Substitutions on a minibinder against a LysR substrate-binding domain

The target is a LysR substrate binding domain-containing protein from Streptomyces.

Target sequence: MALHTIVTEPVFALMPAAQPLAPREEVPLAELLEEDWAVPRPDGDRTREYWESTCARRDRVPSAPYEAEGRQLIEIVRAGLAVSLCQATFIEVPGVTVRPLVGNPLWYRHMLAWHHDGPLAPYGTEILRRVTDGYLSTCADSPVYARWRAQNPQAAAPAGQSPSAQS
Starting binder, 80 residues: MSEEFEDLDGDDNVEEIHSDDNIVIYYDKDKNTLPIRTKDGGRYEIRFRSSDGFHRIAVLHYVDDDDDDPELWFISYMEA

Predicted structure:
Amino acid sequence: MALHTIVTEPVFALMPAAQPLAPREEVPLAELLEEDWAVPRPDGDRTREYWESTCARRDRVPSAPYEAEGRQLIEIVRAGLAVSLCQATFIEVPGVTVRPLVGNPLWYRHMLAWHHDGPLAPYGTEILRRVTDGYLSTCADSPVYARWRAQNPQAAAPAGQSPSAQS
Amino acid sequence: MSEEFEDLDGDDNVEEIHSDDNIVIYYDKDKNTLPIRTKDGGRYEIRFRSSDGFHRIAVLHYVDDDDDDPELWFISYMEA
């Protein structure tokens, strides 16, 4: 199995629109951790693992009264009951707000996988290039992320394109 | 009866961007997707559409048989 990174995408804060931290341009994770949380199950995309580790470093008892993911998580946040994390590409719905985290402490690594000796192996570079271009074409649909990317061009570069490579 | 690579033929919005004996890769400009067809009959579609979900990239594997193993996956992990 060959794993190939498309992009690393920053993790942003997901909050109720009326949350006191929502007016900030970016939110310190430490301040966000003081709230009640909705987090996915432990075998998800490692959100729970990071959240628990960060709470332990601050000698905090975790406050995550809601275990949810997907649409259910969004509805809990929209109702003002909890905060959470999201992909930077998350498209805001009425009642929620998305903000970058100070210092970008967390990332999603998005990858494609295929068999080393499978029928796609000779075409991997072209598939990755097309997928990367497709991903980038949708980033404008997320205004907070589009602004973040304009301010952080080196950190947002696709993993298949090193900072020194131009194409 | 075995021309798997030809099921997108004639669609003005679908461009063939690569073709050889093993694979055909298309671009569907209306859907902003990459349909892929393989010699062994594999059918895939990579999507980049905006949604109210958490992921912008999806790989769909279209199977005729429940035992078909996919050749292409999308995987995402959070990391520090």
């Amino acid at each position: 199995m060959a794993l190939h990174t498309i992009v690393t995408e920053p993790v942003f804060a997901l909050m109720p629109a009326a949350q006191p931290l929502a007016p900030r341009e970016e939110v310190p994770l430490a301040e966000l951790l003081e709230e009640d949380w909705a987090v996915p199950r432990p075998d998800g995309d490692r959100t729970r693992e990071y959240w628990e580790s960060t709470c332990a470093r601050r000698d905090r008892v975790p406050s995550a009264p809601y275990e949810a993911e997907g649409r259910q998580l969004i509805e809990i946040v929209r109702a003002g009951l909890a905060v959470s994390l999201c992909q930077a590409t998350f498209i805001e719905v009425p009642g929620v707000t998305v903000r970058p985290l100070v210092g970008n402490p967390l990332w999603y690594r998005h990858m494609l996988a295929w068999h080393h000796d499978g029928p796609l192996a000779p075409y991997g570079t072209e598939i990755l290039r097309r997928v990367t271009d497709g991903y980038l074409s949708t980033c404008a649909d997320s205004p907070v992320y589009a602004r973040w990317r304009a301010q952080n061009p080196q950190a947002a570069a696709p993993a298949g394109q090193s900072p020194s490579a131009q194409s | 009866m075995s021309e798997e690579f030809e099921d997108l033929d004639g669609d003005d919005n679908v461009e063939e961007i690569h073709s050889d004996d093993n694979i055909v890769i298309y671009y569907d400009k209306d859907k902003n997707t990459l349909p892929i067809r393989t010699k062994d009959g594999g059918r895939y579609e990579i999507r980049f559409r905006s949604s109210d979900g958490f992921h912008r990239i999806a790989v769909l594997h279209y199977v005729d048989d429940d035992d078909d193993d996919p050749e292409l996956w999308f995987i995402s992990y959070m990391e520090a």

No laboratory binding data support what follows: the structures and the outcomes alike are computed, and every ranking is a prediction.

The first mutant carries L to Y at position 34 and E to F at position 79. Its predicted affinity is much lower than that of the starting design, which remains the running best. In the starting design, L34 on strand 3 packs against the target's R130. E79, on the edge strand 6, forms a salt bridge with the target's R109 and pairs backbone to backbone with its W107. Phenylalanine has no charge, so it cannot keep the salt bridge, which may contribute to the loss. The mutant's modelled placement is too uncertain to compare contacts, and the pair cannot be separated.

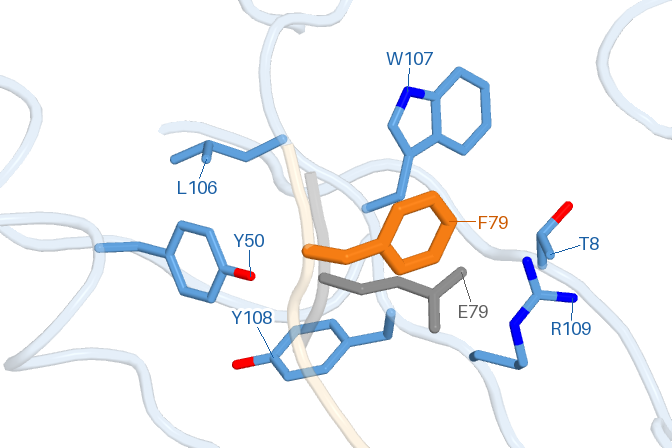
E to F at position 79, with the old side chain in gray, the new one in orange and target residues including W107, Y108 and R109 in blue. These views use one predicted model apiece and draw its polar contacts as dashes; some don't hold up in repeat predictions, and the text doesn't count them.

The second mutant combines D to N at position 20 with Y to F at position 77. The calculation strongly disfavors it, and neither substitution is kept. D20 on strand 1 hydrogen-bonds to the target's Y123 and packs on it. Y77 on strand 6 packs on the target's M111 and pairs through its backbone with R109. Asparagine removes a negative charge and phenylalanine removes a hydroxyl, but again the model gives no dependable pose, so the contacts do not say which change matters.

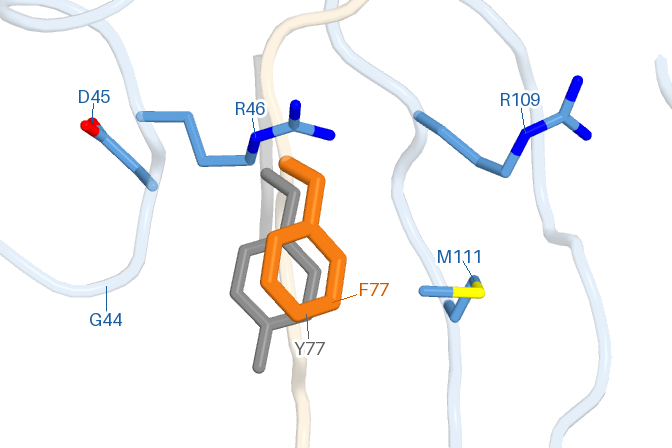
Y to F at position 77, near the target's R46, R109 and M111.

Next come four substitutions together: F to Y at position 48, S to G at position 51, H to W at position 55 and E to R at position 71. The mutant ranks lower than the running best, so all four are dropped. Y48, on strand 4, keeps the packing of F48 on the target's V131 and G134 and adds hydrogen bonds to the backbone of R130 and V131. W55 exchanges a hydrogen bond to the target's Q87 for packing on T89. R71, in a loop, still packs on P119 but loses L120, while position 51 has no steady contact either way. Extra hydrogen bonds at position 48 evidently do not rescue the combination.

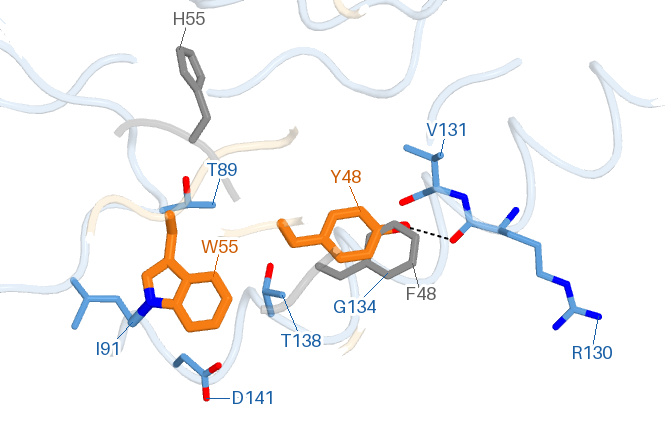
F to Y at position 48 and H to W at position 55, with target residues including T89, R130, V131 and G134.

Another group of four follows: I to K at position 57, L to F at position 72, S to T at position 76 and Y to R at position 77. Predicted affinity is lower, and the starting design stays in place. I57 on strand 5 packs on the target's I6 and Y135, whereas K57 touches nothing steadily. R77 retains its backbone pairing and its packing on M111, but lies close to the target's R46; like charges repel, which probably hurts. F72 actually gains neighbors, among them the target's L112 and I127, and T76 keeps the hydrogen bond of S76 to H110. Those gains do not offset whatever the set loses.

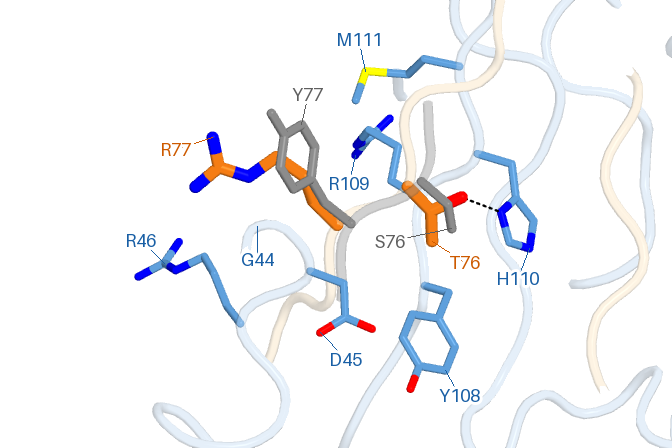
Y to R at position 77 and S to T at position 76, with target residues including R46, R109, H110 and M111.

The fifth mutant has I to V at position 17 and I to Y at position 75. It is predicted to improve binding and becomes the running best, so V17 and Y75 are carried forward. V17, on strand 1, still packs on the target's R130 and now also hydrogen-bonds to it through its own backbone. Y75, in the middle of strand 6, keeps its backbone pairing with M111 and its packing there, and reaches the target's L3 as well. The larger aromatic side chain may account for that added contact, though the two substitutions are not tested apart.

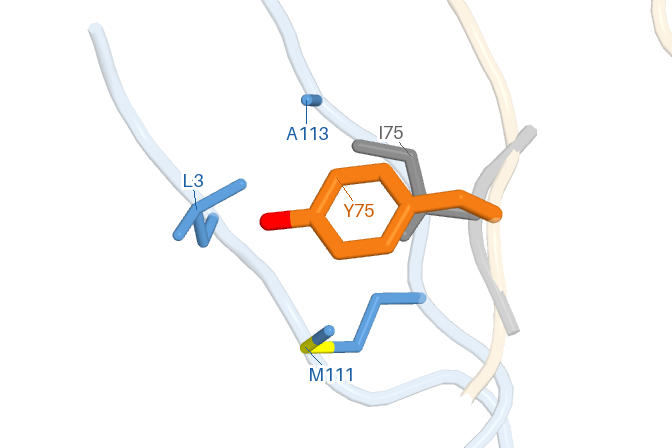
I to Y at position 75, with the target's L3, M111 and A113.

On this new background, one mutant takes F to Y at position 54, H to E at position 55, M to F at position 78 and E to V at position 79. It ranks far lower and is set aside. Y54 on strand 5 loses the target's F90 but gains G70 and R71. E55 gives up a slight touch on Q87. F78 keeps most of the pocket around V11, T47, Y50 and Y108 while losing L106. V79 cannot form the salt bridge to R109, because valine is uncharged, although its backbone gains a hydrogen bond to Y50. The losses are spread out, so no single one can be blamed.

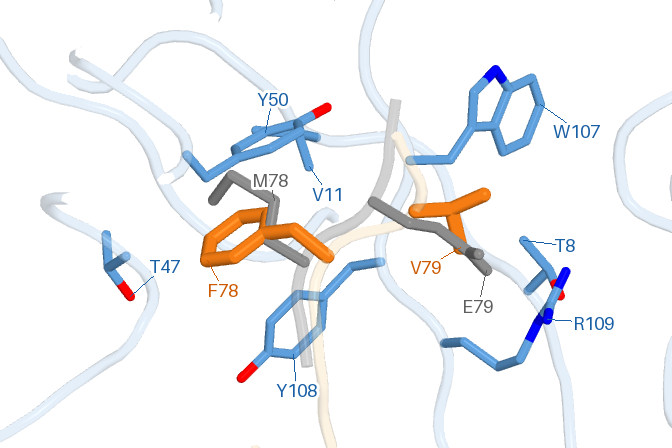
M to F at position 78 and E to V at position 79, with target residues including V11, T47, Y50, W107 and R109.

Two strand 4 positions change next, I to V at 46 and F to I at 48. This pair is expected to reduce affinity, and the running best is unchanged. V46 still packs on the target's V131. I48 keeps G134, loses V131 and picks up Y135. Elsewhere, N22 no longer packs on Y123 and E71 loses L120, while Y44 gains L120. These are modest exchanges, and they do not clearly explain the result.

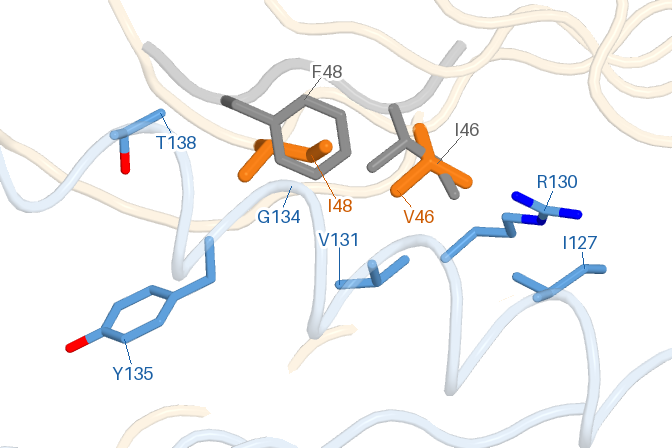
F to I at position 48 and I to V at position 46, with target residues including R130, V131, G134 and Y135.

The mutant with I to A at position 25 and R to I at position 56 is strongly disfavored by the calculation, and both substitutions are rejected. I25, on strand 2, only grazes the target's I127 and R130, and the smaller A25 loses even that. I56, on strand 5, gains packing on the target's T89, H110, Y135 and T138, where R56 had just a faint touch on Q87. Meanwhile, N22 loses its hydrogen bond to Y123 and F54 loses F90. The contacts alone do not account for so large a drop.

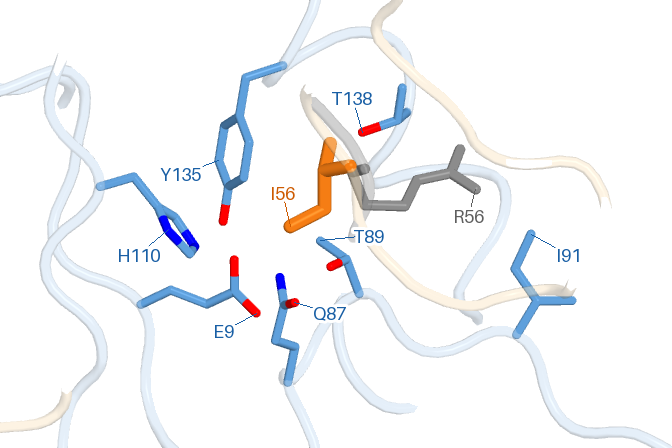
R to I at position 56, with target residues including Q87, T89, H110, Y135 and T138.

F to Y at position 48 now returns, paired with E to N at position 79. Predicted affinity falls sharply, and the running best holds. This time Y48 packs only on the target's G134, without V131. N79 keeps its backbone pairing with W107, but being uncharged it has no salt bridge with R109, and its side-chain packing is gone. H18 and D20 on strand 1 also lose their contacts with Y123. The damage therefore extends beyond the two altered positions, and the pair leaves its source unresolved.

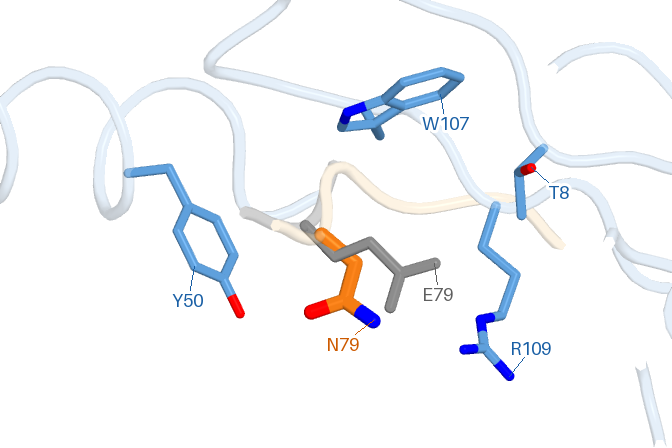
E to N at position 79, with target residues including W107 and R109.

The next mutant has L to Y at position 72 and W to Q at position 73. It is predicted to impair binding severely and is discarded. W73, at the start of strand 6, packs on the target's M1, A113, W114 and H115 and pairs with A113 through its backbone. Q73 barely reaches A113 and W114 and loses that pairing; a smaller, polar side chain is a likely poor replacement here. Y72 also loses L120, and contacts of H18 and D20 with Y123 disappear.

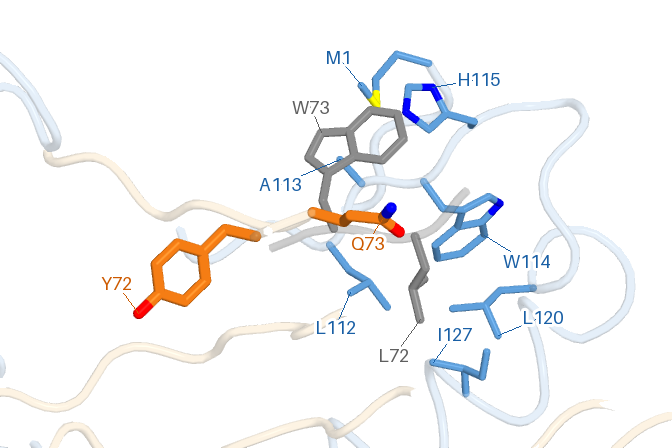
W to Q at position 73 and L to Y at position 72, with target residues including M1, A113, W114 and L120.

Y to W at position 75 is then joined with E to F at position 79. The combination ranks lower, so Y75 and E79 remain. W75 makes the same contacts as Y75, with the target's L3 and M111. F79 keeps W107 and R109 and adds packing on T8 and Y108, but has no charge with which to hold the salt bridge to R109. N22 also loses its contacts with Y123. More packing at position 79 does not bring a better ranking in this pair.

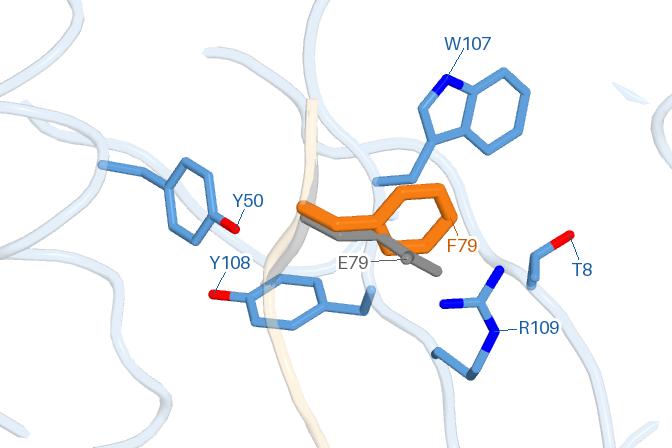
E to F at position 79, with target residues including T8, W107, Y108 and R109.

With I to F at position 46 and W to Y at position 73, the mutant is disfavored, and neither substitution is adopted. F46 keeps the target's V131 and adds L112. Y73 retains M1, A113 and the backbone pairing, but no longer packs on W114 or H115, plausibly because tyrosine is smaller than tryptophan. I57, L72 and Y75 each lose a contact as well, so the fault may not lie at one position.

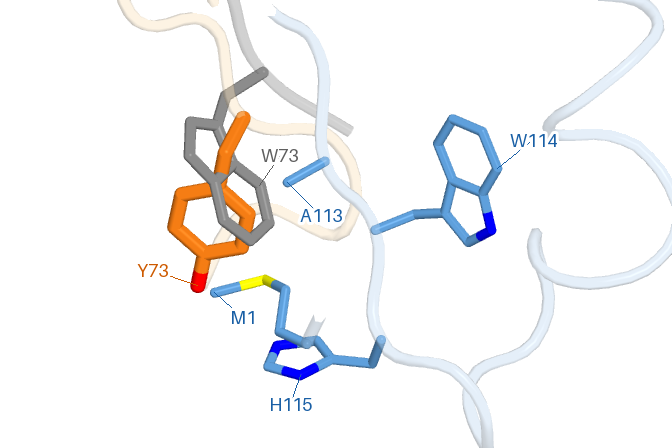
W to Y at position 73, with the target's M1, A113, W114 and H115.

I to V at position 46 reappears alongside F to L at position 54. Predicted affinity is again lower than the running best, which stands. V46 packs on the target's V131 just as I46 does. L54 keeps F90 but loses I74, a loss that leucine's smaller, non-aromatic side chain may explain. D69 gains a hydrogen bond to the target's H115, yet this does not compensate for the rest.

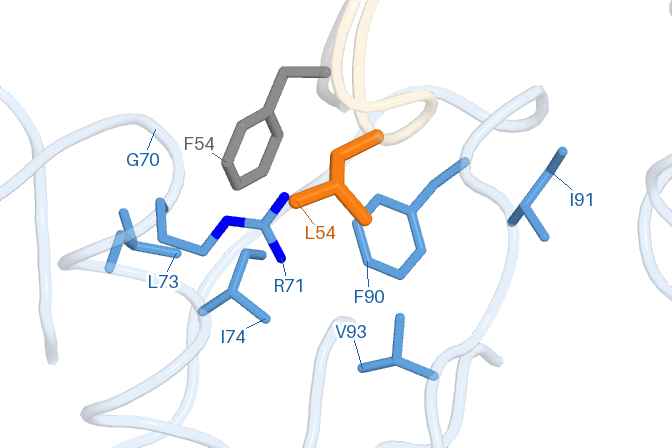
F to L at position 54, with target residues including G70, I74 and F90.

Four substitutions arrive together in the next mutant: H to L at position 55, F to Y at position 74, S to G at position 76 and Y to F at position 77. It ranks higher, and all four join the running best. L55 now packs on the target's T89, Y135 and T138, where H55 barely touched Q87. Y74 keeps I6 and H110 and adds a hydrogen bond to H110. G76 gives up the hydrogen bond of S76 to that same histidine. F77 preserves its backbone pairing with R109 and packs on R46 and M111. Nonpolar leucine may suit position 55, but the gain belongs to the set.

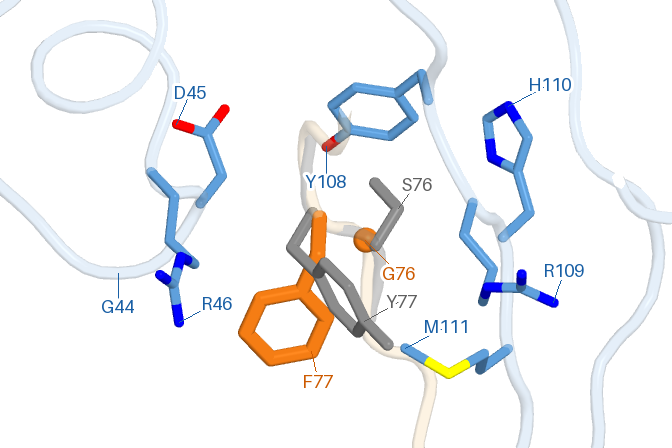
Y to F at position 77 and S to G at position 76, with target residues including R46, R109, H110 and M111.

Now V to M at position 17, F to L at position 48, I to L at position 57 and E to D at position 79 are tried at once. The mutant ranks far lower, and none is retained. M17 keeps its contacts with the target's R130. L48 loses V131 and Y135, and L57 only brushes H110. D79 still has the salt bridge to R109 but loses its packing on W107 and R109, perhaps because aspartate is shorter. The backbone pairing of G53 with I91 also goes, so the cause remains mixed.

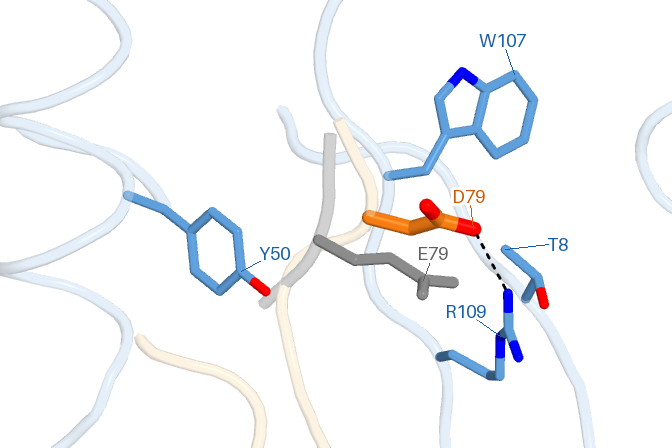
E to D at position 79, with target residues including W107 and R109.

T to L at position 38 accompanies a second trial of W to Y at position 73. This mutant, too, is predicted to bind less well, and the running best survives. L38 on strand 3 gains packing on the target's P119. Y73 keeps only M1, losing A113, W114, H115 and the backbone pairing; as before, tyrosine's smaller size may matter. F48 also loses Y135, and E71 loses P119.

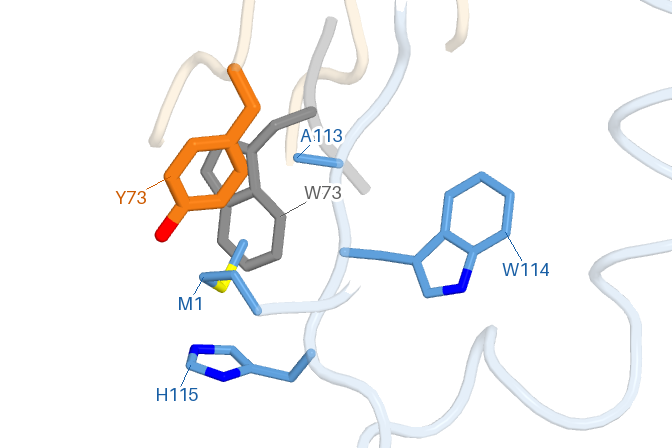
W to Y at position 73, with the target's M1, A113, W114 and H115.

F to I at position 48 and E to N at position 79, each seen before with a different partner, are now combined. Together they are expected to enhance affinity, and both are carried forward. I48 keeps the target's V131 and G134 but loses Y135. N79 keeps only its backbone pairing with W107, giving up the salt bridge to R109. N32, on strand 3, gains packing on G134 and a side-chain hydrogen bond to its backbone. That may help, but the direct contacts at the two positions do not explain the gain.

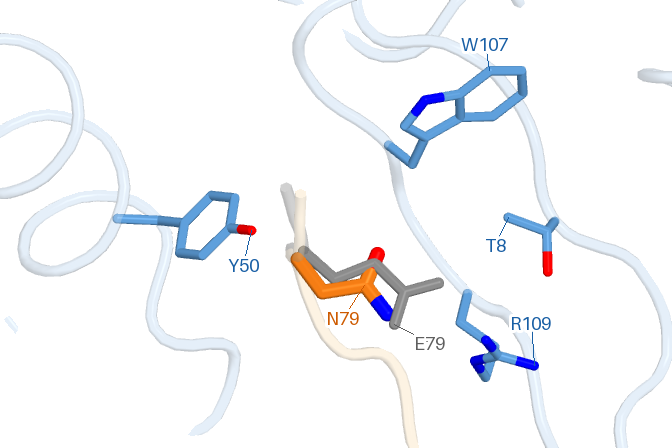
E to N at position 79, with target residues including W107 and R109.

W to L at position 73 is paired with A to L at position 80. The mutant ranks about level with the running best, so it is not adopted. L73 keeps M1 and the backbone pairing with A113, but loses side-chain packing on A113 and H115. L80 only grazes Y50, which A80 packs against. Small gains at G76, M78 and N79 may offset these losses.

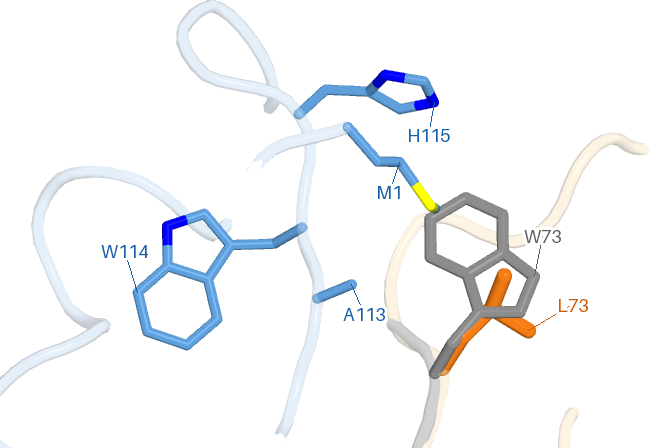
W to L at position 73, with the target's M1, A113, W114 and H115.

The overall best is therefore the design with I48 and N79, which also carries V17, Y75, L55, Y74, G76 and F77. It is predicted to bind far better than the starting design.

Final binder sequence: MSEEFEDLDGDDNVEEVHSDDNIVIYYDKDKNTLPIRTKDGGRYEIRIRSSDGFLRIAVLHYVDDDDDDPELWYYGFMNA

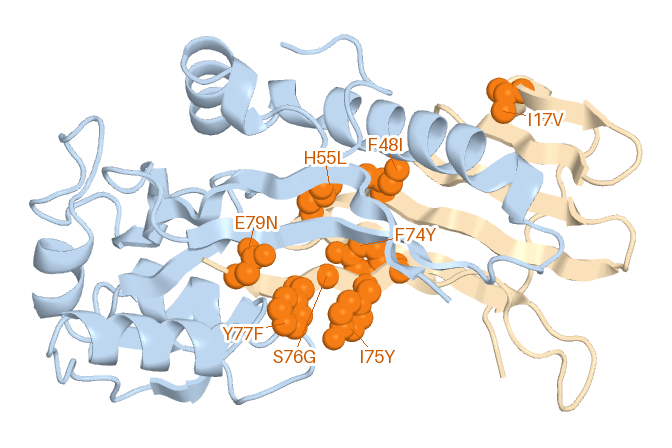
The whole final complex, with the target in pale blue, the binder in pale orange and the side chains that differ from the start as orange spheres.

The predictions favor a binder whose strand 6 pairs with the target's strand from L106 to W114. Position 73 wants a large hydrophobic side chain: tryptophan is never bettered, leucine ranks level, and the mutants with tyrosine or glutamine fall behind. Tyrosine at 74 and 75, phenylalanine at 77 and methionine at 78 complete the favored strand. Position 79 remains unsettled, since asparagine appears in both a losing and a winning pair; its backbone pairing persists in both.

Around V131 and G134, nonpolar side chains at 46 and 48 are favored, though isoleucine at 48 depends on its company. Phenylalanine at 54 fits beside I74 and F90, and leucine at 55 suits T89, Y135 and T138. On strand 1, D20 offers Y123 a hydrogen-bonding partner. It seems prudent to avoid new positive charge near the target's arginines, polar replacements at 73 and cuts to the nonpolar packing on strand 5. Because every mutant changes more than one position, these remain computed tendencies rather than proven rules.